# Side-chain replacements in a nanobody against a Porphyromonas DUF4825 protein

The starting design was a 112-residue nanobody, modelled against a largely helical patch of a DUF4825 domain-containing protein from Porphyromonas. All structures and binding effects described here were predicted by computer, and none was measured.

Target sequence: MNRKSTKEQTADAFIYKFKTPYVGDNTKVIGIVDNLEYPDGLKYSSIEIKSKDLTLLVKMKQRKNVERDKLFRDAVMTFALIDNLKSLRYVNSITNEIIATFNRDEVNQMLKKNYLQIPVSSATQLQV

Starting nanobody: EVQLVESGGGLVQAGGSLRLSCVASGITIKNHYLAWYRQPPGNERDWVATIGPRKTFYADSVKGRFTVSRDNAKNTLYLQMNSLEPEDTATYYCWDALDKIWGQGTLVTVSS

Predicted structure:
């Protein structure tokens, strides 16, 4: 059922329900990556968690080259929702080649240059 | 009140099969992210499998042997466990990530 009057509240509340302190929280991490919209040419397939390294691999079915910037908002949201995540890698699910890598410190620095912060409580913090 | 109730655990010989059920009440499980976890005796709770609205996900240790599924009409989550090994002995719990609710668990014992 599509509820027009509460749709934006429901969408924001929905993905933030998966917020977790730990990258090792498999089900919440899955919920996060499954509910993000990815650039044309990439389709989410699966994840791999490297808990020792606080690293998440998001495995993508890749049909064309996709520039790193096109993944930046997805990366910011992923760091916002997984508190201890340090490194995020988007990889081709067949070849395992790296599509893009993001580190939390790098993302923080890029947001700070634009007077922004990682949005730990709401996606609306990214609307500029 | 949201409740998850597991059933179907028991004693089984190695190589055998069991099907676990998790019946939900107080919520409709359609579009939820539901999971099975297990806690071996004296150990921490380990992730087993997750089912979302469109996809299923498995721990490496159970891939190919276990199948998670959902019956929305019965509001029930299932875990089909085949080719059971003694290392699969644990209390199995279902989990709803959106409501942050655990079931009470069902014990599975796999004898050699």
């Amino acid at each position: 059922m599509n509820r027009k009057s509460t749709k934006e509240q429901t969408a924001d509340a929905f993905i933030y329900k998966f917020k977790t302190p730990y990258v090792g929280d498999n089900t919440k991490v899955i919920g996060i990556v499954d509910n993000l919209e990815y650039p044309d040419g990439l389709k989410y397939s699966s994840i791999e968690i490297k808990s020792k390294d606080l690293t998440l691999l998001v495995k993508m079915k890749q049909r064309k080259n996709v520039e790193r910037d096109k993944l930046f908002r997805d990366a910011v949201m992923t760091f916002a929702l997984i508190d201890n995540l340090k490194s995020l890698r988007y990889v081709n699910s067949i070849t395992n080649e790296i599509i893009a890598t993001f580190n939390r410190d790098e993302v923080n620095q890029m947001l700070k240059k634009n007077y922004l912060q990682i949005p730990v409580s709401s996606a609306t913090q990214l609307q500029v | 009140e949201v409740q998850l109730v597991e059933s179907g655990g028991g004693l089984v010989q190695a190589g055998g099969s069991l099907r676990l059920s998790c019946v939900a009440s107080g919520i409709t499980i359609k579009n939820h992210y539901l999971a099975w976890y297990r806690q071996p005796p004296g150990n921490e709770r380990d992730w087993v499998a997750t089912i979302g609205p469109r996809k299923t996900f498995y721990a490496d240790s159970v891939k190919g042997r276990f199948t998670v599924s959902r019956d929305n009409a019965k509001n029930t989550l299932y875990l089909q466990m085949n080719s059971l090994e003694p290392e699969d002995t644990a209390t199995y719990y279902c989990w709803d990530a959106l409501d942050k609710i655990w079931g009470q668990g069902t014990l599975v014992t796999v004898s050699s």

Residues are numbered sequentially along each chain, not by an antibody scheme. In the binder's CDR1, Y33 lay against target F18, G31 and D34 and hydrogen bonded to D34 and N35. Binder A35, Y37, T50 and W95 surrounded target T27, with Y37 and T50 supplying hydrogen bonds. Framework W47 rested on target N26 and I30.

In CDR2, K55 bonded to the backbone of target Y44, and F57 leaned on target I30 and Y44. In CDR3, L98 covered target F14, K17 and F18, while K100 sat near the like charge of target K28. Each step made replacements in the template, meaning the best design up to that point.

Step 1. Y to F at position 33 ranked worse, and the starting design remained the template. The tyrosine had hydrogen bonded to target D34 and N35, and phenylalanine keeps the ring without the hydroxyl. The variant could not be placed reliably on the target, so blaming the lost bonds was an inference.

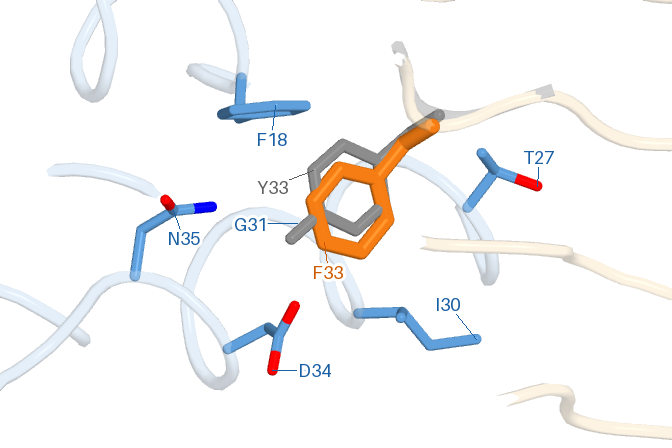
Y to F at position 33, overlaid on the template's pose, with the old side chain gray, the new one orange and target residues, including F18, D34 and N35, blue. Throughout, dashed lines are the polar contacts of just the one model drawn; the text goes by what most predictions agree on, which may be fewer bonds.

Step 2. With F to W at position 57, predicted affinity fell, and the replacement was dropped. The phenylalanine had rested against target I30 and Y44. The larger indole may have been hard to accommodate in this template, but no dependable model of the complex was available to show it.

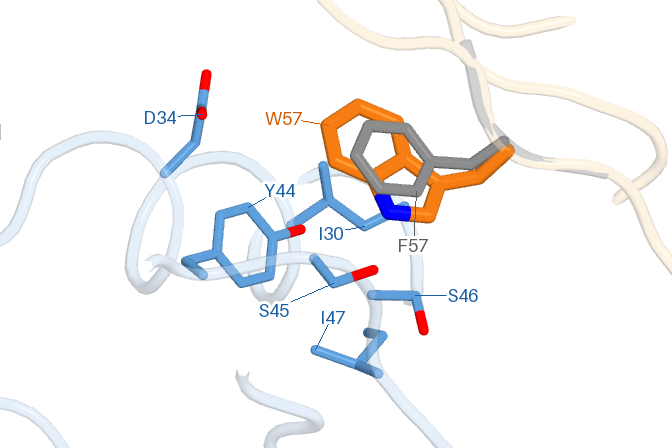
F to W at position 57, laid onto the template's pose beside target I30, D34 and Y44.

Step 3. T to S at position 50 and L to V at position 98 together came out behind in the prediction, and neither was kept. Binder T50 had touched target T27 and I30, and binder L98 had covered target F14, K17 and F18. Both replacements trimmed nonpolar surface, which may have loosened the fit, but the variant's position was uncertain and their effects could not be separated.

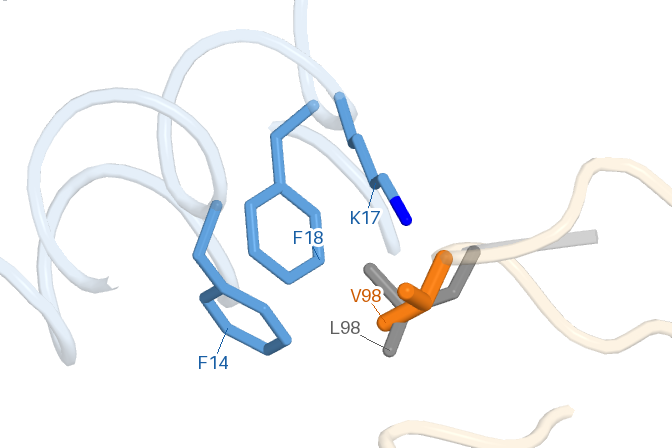
L to V at position 98, with target F14, K17 and F18.

Step 4. Pairing K to P at position 55 with L to K at position 98 ranked worse, so the template stood. No convincing pose emerged. Proline could have distorted CDR2 and removed its bond to the backbone of target Y44, while the new lysine would have brought a positive charge near target K17. Either could have been responsible.

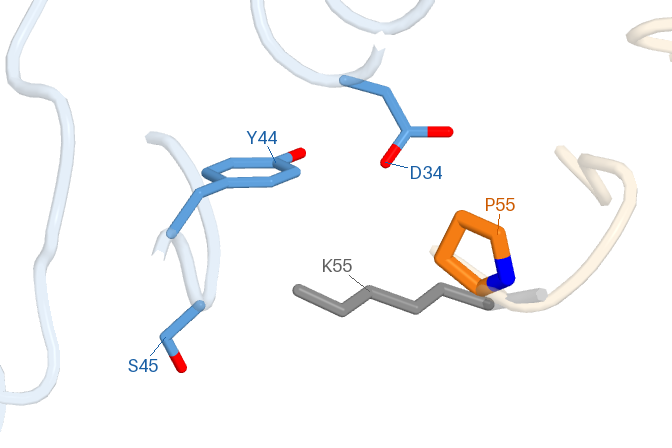
K to P at position 55, overlaid on the template's pose near target D34, Y44 and S45.

Step 5. A to S at position 35 ranked far better and became the template. Alanine had only rested against target T27, whereas serine kept that contact and added a hydrogen bond. Binder T50 let go of T27, binder A97 came against it, and binder K55 settled on target Y44. A small hydroxyl at position 35 appeared to be a better partner for the target's threonine than the one at position 50.

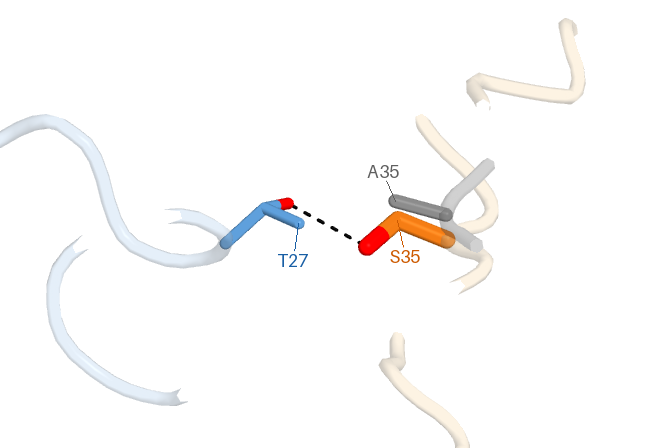
A to S at position 35, beside target T27.

Step 6. Y to F at position 33, combined with P to E at position 53, made predicted affinity fall sharply, and both were discarded. The variant had no trustworthy pose. It lacked the hydroxyl that had bonded to target D34 and N35, and it put an acid where the proline had grazed D34. Charge repulsion may therefore have added to the cost of the missing bonds.

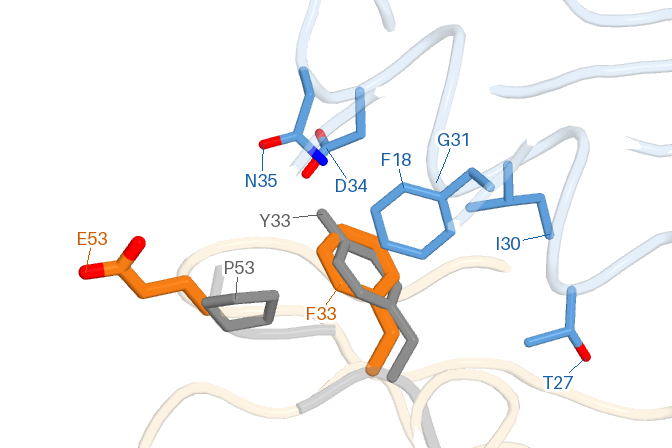
Y to F at position 33 and P to E at position 53, with target F18, D34 and N35.

Step 7. Y to T at position 33 with K to F at position 55 came out far behind in the prediction, leaving the template unchanged. Threonine was probably too short to span target F18, I30, G31 and D34 as tyrosine had, and a phenylalanine side chain cannot hydrogen bond to the backbone of target Y44. The modelled complex was too uncertain to confirm either idea.

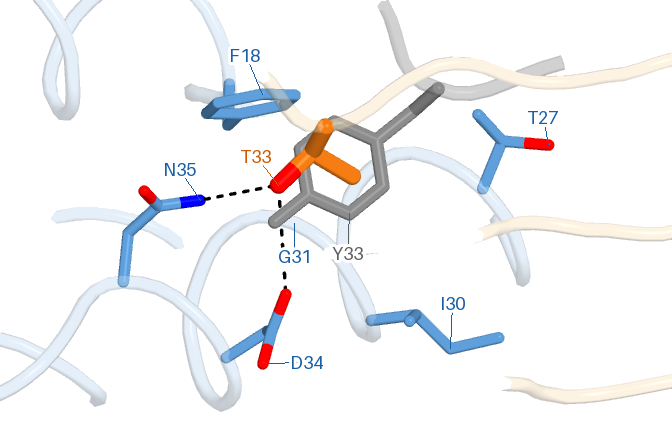
Y to T at position 33, with target F18, I30, G31, D34 and N35.

Step 8. With K to R at position 55 and F to W at position 57, predicted affinity rose, and both were carried forward. Arginine stayed against target Y44 and bonded to the backbone of both Y44 and S45. Tryptophan kept the contacts with target I30 and Y44, reached D34 and added a hydrogen bond to Y44. Since tryptophan alone had ranked worse in step 2, any benefit from it may have depended on binder R55 or S35, or the arginine may have carried the pair.

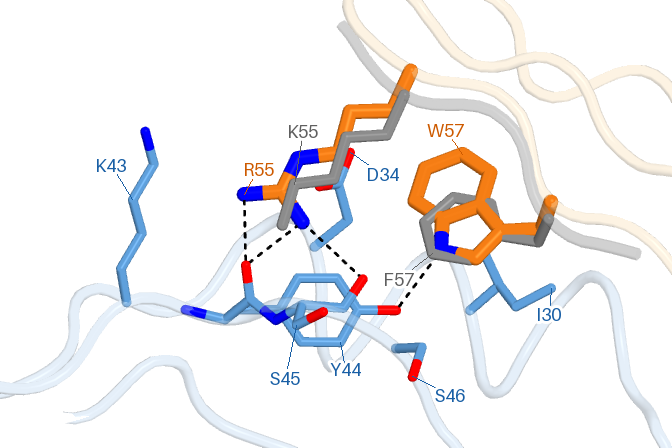
K to R at position 55 and F to W at position 57, with target I30, D34, Y44 and S45.

Step 9. S to A at position 35 ranked far worse, so the serine stayed. Alanine still touched target T27 but could not hydrogen bond to it. Binder T50 returned to T27, while binder Y33 lost target I30 and binder A97 lost target K28. This mirrored step 5 and suggested that the bond from T50 was a poor substitute for the serine's.

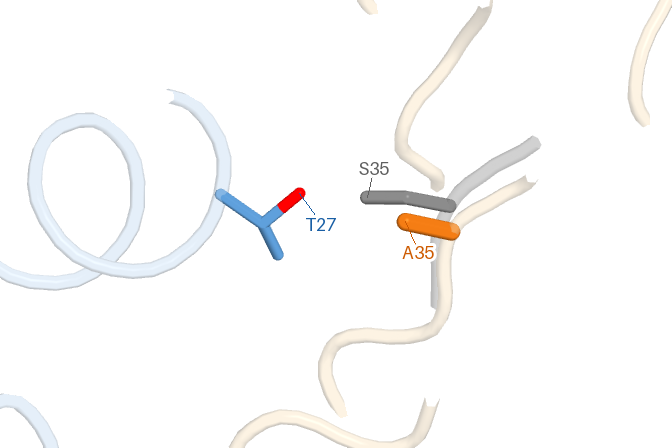
S to A at position 35, beside target T27.

Step 10. R to E at position 55 plus W to T at position 95 sent predicted affinity steeply down, and neither was retained. The arginine had bonded to the backbone of target Y44 and S45, and the tryptophan had flanked target T27. Glutamate cannot donate such bonds and might be repelled by target D34, while threonine offers much less surface than tryptophan. Without a reliable pose, both explanations remained tentative.

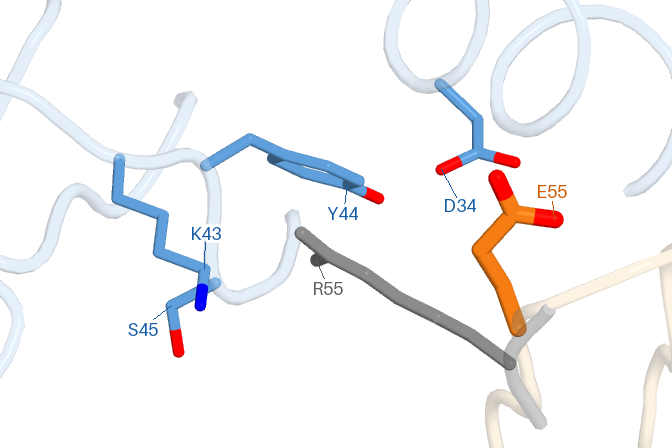
R to E at position 55, laid onto the template's pose near target D34, Y44 and S45.

Step 11. S to G at position 35 came out behind in the prediction and was set aside. Glycine scarcely reached target T27, binder T50 again took up the hydrogen bond, and binder A97 lost target T27 and K28. The missing hydroxyl was once more the likely cause, although the contacts did not explain why glycine cost less than alanine.

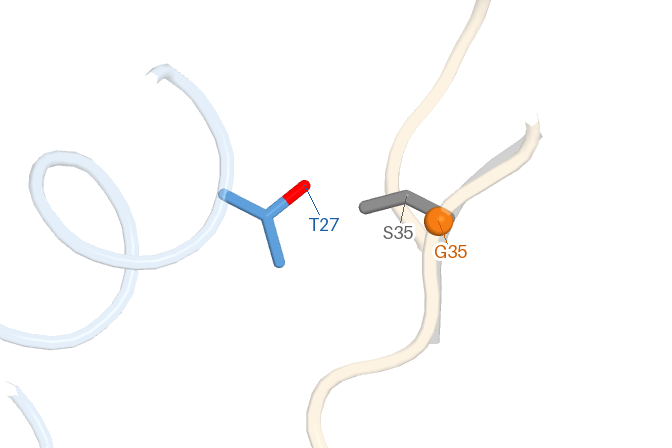
S to G at position 35, beside target T27.

Step 12. For Y to P at position 33, the ranking was far worse, and the template kept its tyrosine. The variant could not be positioned with confidence. Proline has neither the aromatic ring that lay across the target's helical patch nor the hydroxyl that met target D34 and N35, and it may also have bent CDR1.

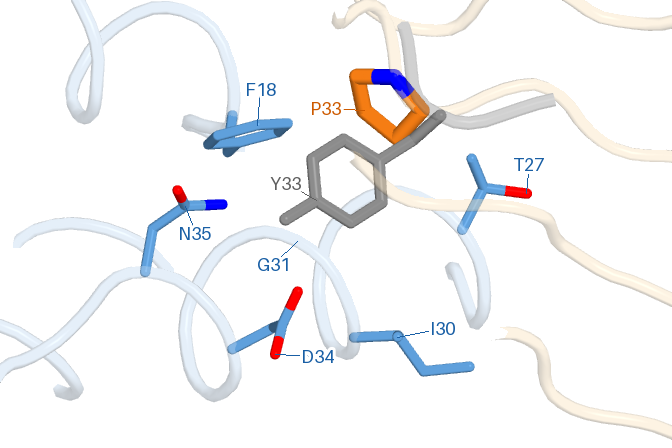
Y to P at position 33, with target F18, G31, D34 and N35.

Step 13. A to N at position 97 and L to Q at position 98 ranked better together and entered the template. Alanine had touched target T27 and K28; asparagine lay against target F18 and T27 and hydrogen bonded to K28. Glutamine only brushed target F14 and F18, giving up most of the leucine's contact. Elsewhere, binder R55 formed a salt bridge with target D34, and binder K100 no longer sat close to target K28. The new polar contacts may have outweighed the lost packing, but neither replacement was tested alone.

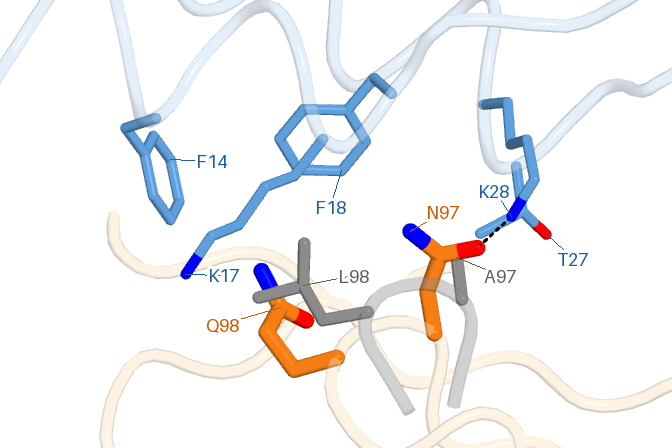
A to N at position 97 and L to Q at position 98, with target F14, F18, T27 and K28.

Step 14. After R to W at position 55, predicted affinity fell a long way, and the arginine was retained. It had paired with target D34 and rested on target Y44, whereas tryptophan made only glancing contact with target D34 and K43. Binder Q98 gained contact with target F14, apparently too little to offset the loss of a flexible, positive side chain.

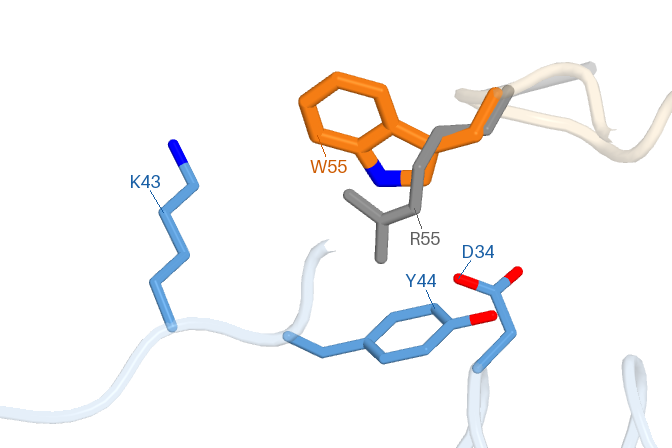
R to W at position 55, with target D34, K43 and Y44.

Step 15. Y to F at position 33, made alone in this later template, ranked far worse and was rejected. The tyrosine now touched target F14 as well as F18, I30, G31 and D34, and still bonded to D34 and N35. As in step 1, removing one oxygen left no dependable pose, which suggested that the hydroxyl anchored the interface.

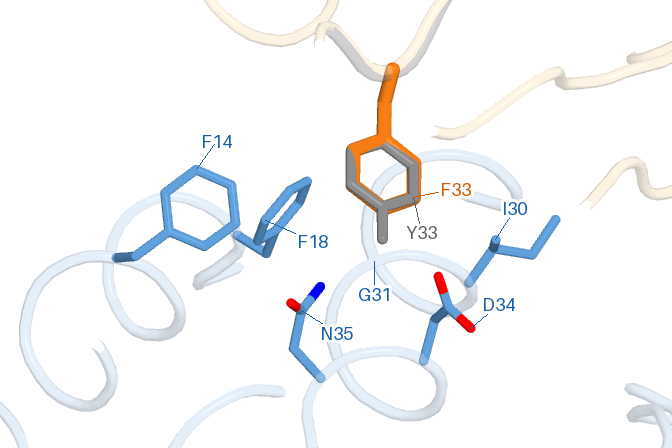
Y to F at position 33, overlaid on the template's pose with target F14, F18, D34 and N35.

Step 16. Y to D at position 33 with N to D at position 97 finished far behind in the prediction, and the template held. The variant's placement was unresolved. Aspartate at 33 removed the ring and would have faced the like charge of target D34. Aspartate at 97 might have suited target K28, the asparagine's partner, but its own effect could not be read from this pair.

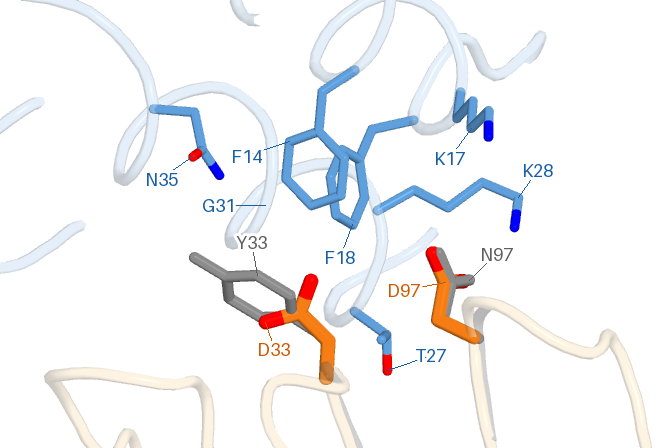
Y to D at position 33 and N to D at position 97, laid onto the template's pose with target F18, K28 and N35.

Step 17. K to E at position 100 came out ahead in the prediction and became the template. The lysine had by then no steady contact, and glutamate only grazed target K28. Binder N97 gained a bond to the backbone of target K17, while binder Q98 settled on target F14 and bonded to K17 through its own backbone. In exchange, target D34 lost its salt bridge with binder R55 and its backbone bond with binder R54. A negative charge near the target's lysines may have drawn CDR3 closer.

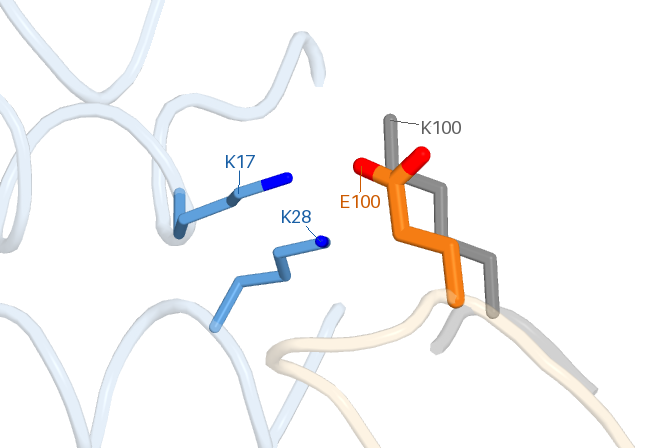
K to E at position 100, with target K17 and K28.

Step 18. Q to F at position 98 ranked worse and was not adopted. Glutamine had engaged target F14 and K17. With phenylalanine the nanobody took a different pose, in which the new residue lay against target G41, L42, K43, Q62 and R63 and its backbone bonded to K43. The result therefore said little about how the ring would fit the original site.

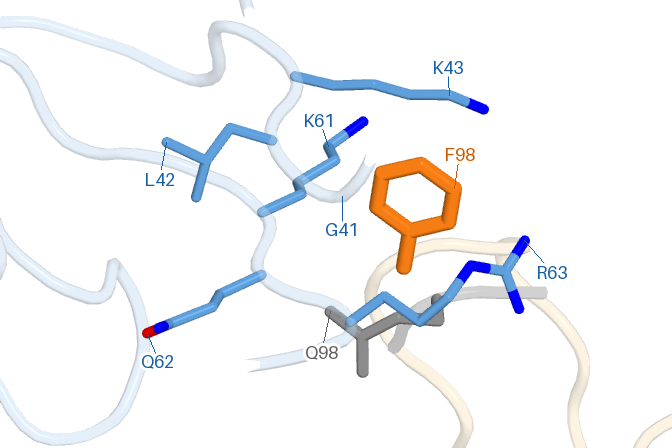
Q to F at position 98, with the old binder laid onto the new pose near target G41, L42, K43, Q62 and R63.

The best design was the template from step 17, which ranked far better than the start and had a confidently predicted interface. It carried A to S at position 35, K to R at 55, F to W at 57, A to N at 97, L to Q at 98 and K to E at 100.

Final nanobody: EVQLVESGGGLVQAGGSLRLSCVASGITIKNHYLSWYRQPPGNERDWVATIGPRRTWYADSVKGRFTVSRDNAKNTLYLQMNSLEPEDTATYYCWDNQDEIWGQGTLVTVSS

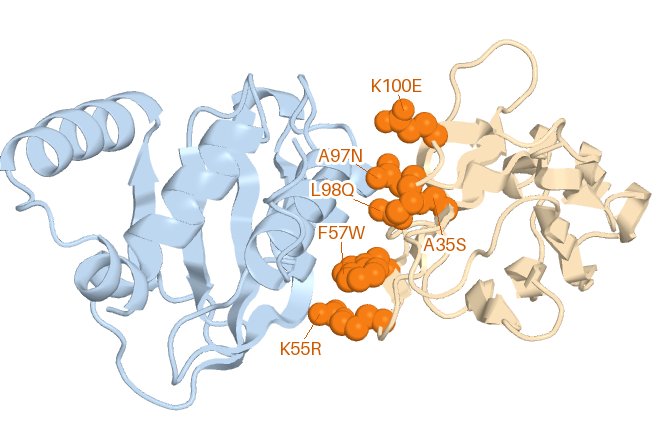
The whole final complex, with the target pale blue, the binder pale orange and side chains that differ from the start as orange spheres.

Against this target, the predictions favored hydrogen-bonding groups set within aromatic packing. The clearest needs were tyrosine at binder position 33, with its ring on the helical patch and its hydroxyl at target D34 and N35, and serine at position 35, bonded to target T27. Binder Y37, W47 and W95 completed that surface, though none was varied alone.

In CDR2 the predictions favored R55 and W57 as a pair, reaching target I30, D34, Y44 and S45. In CDR3 they favored the amides N97 and Q98, also as a pair, and an acid at position 100 near target K28. They weighed against every variant that replaced binder Y33, against alanine or glycine at 35, and against tryptophan at 55 or phenylalanine at 98.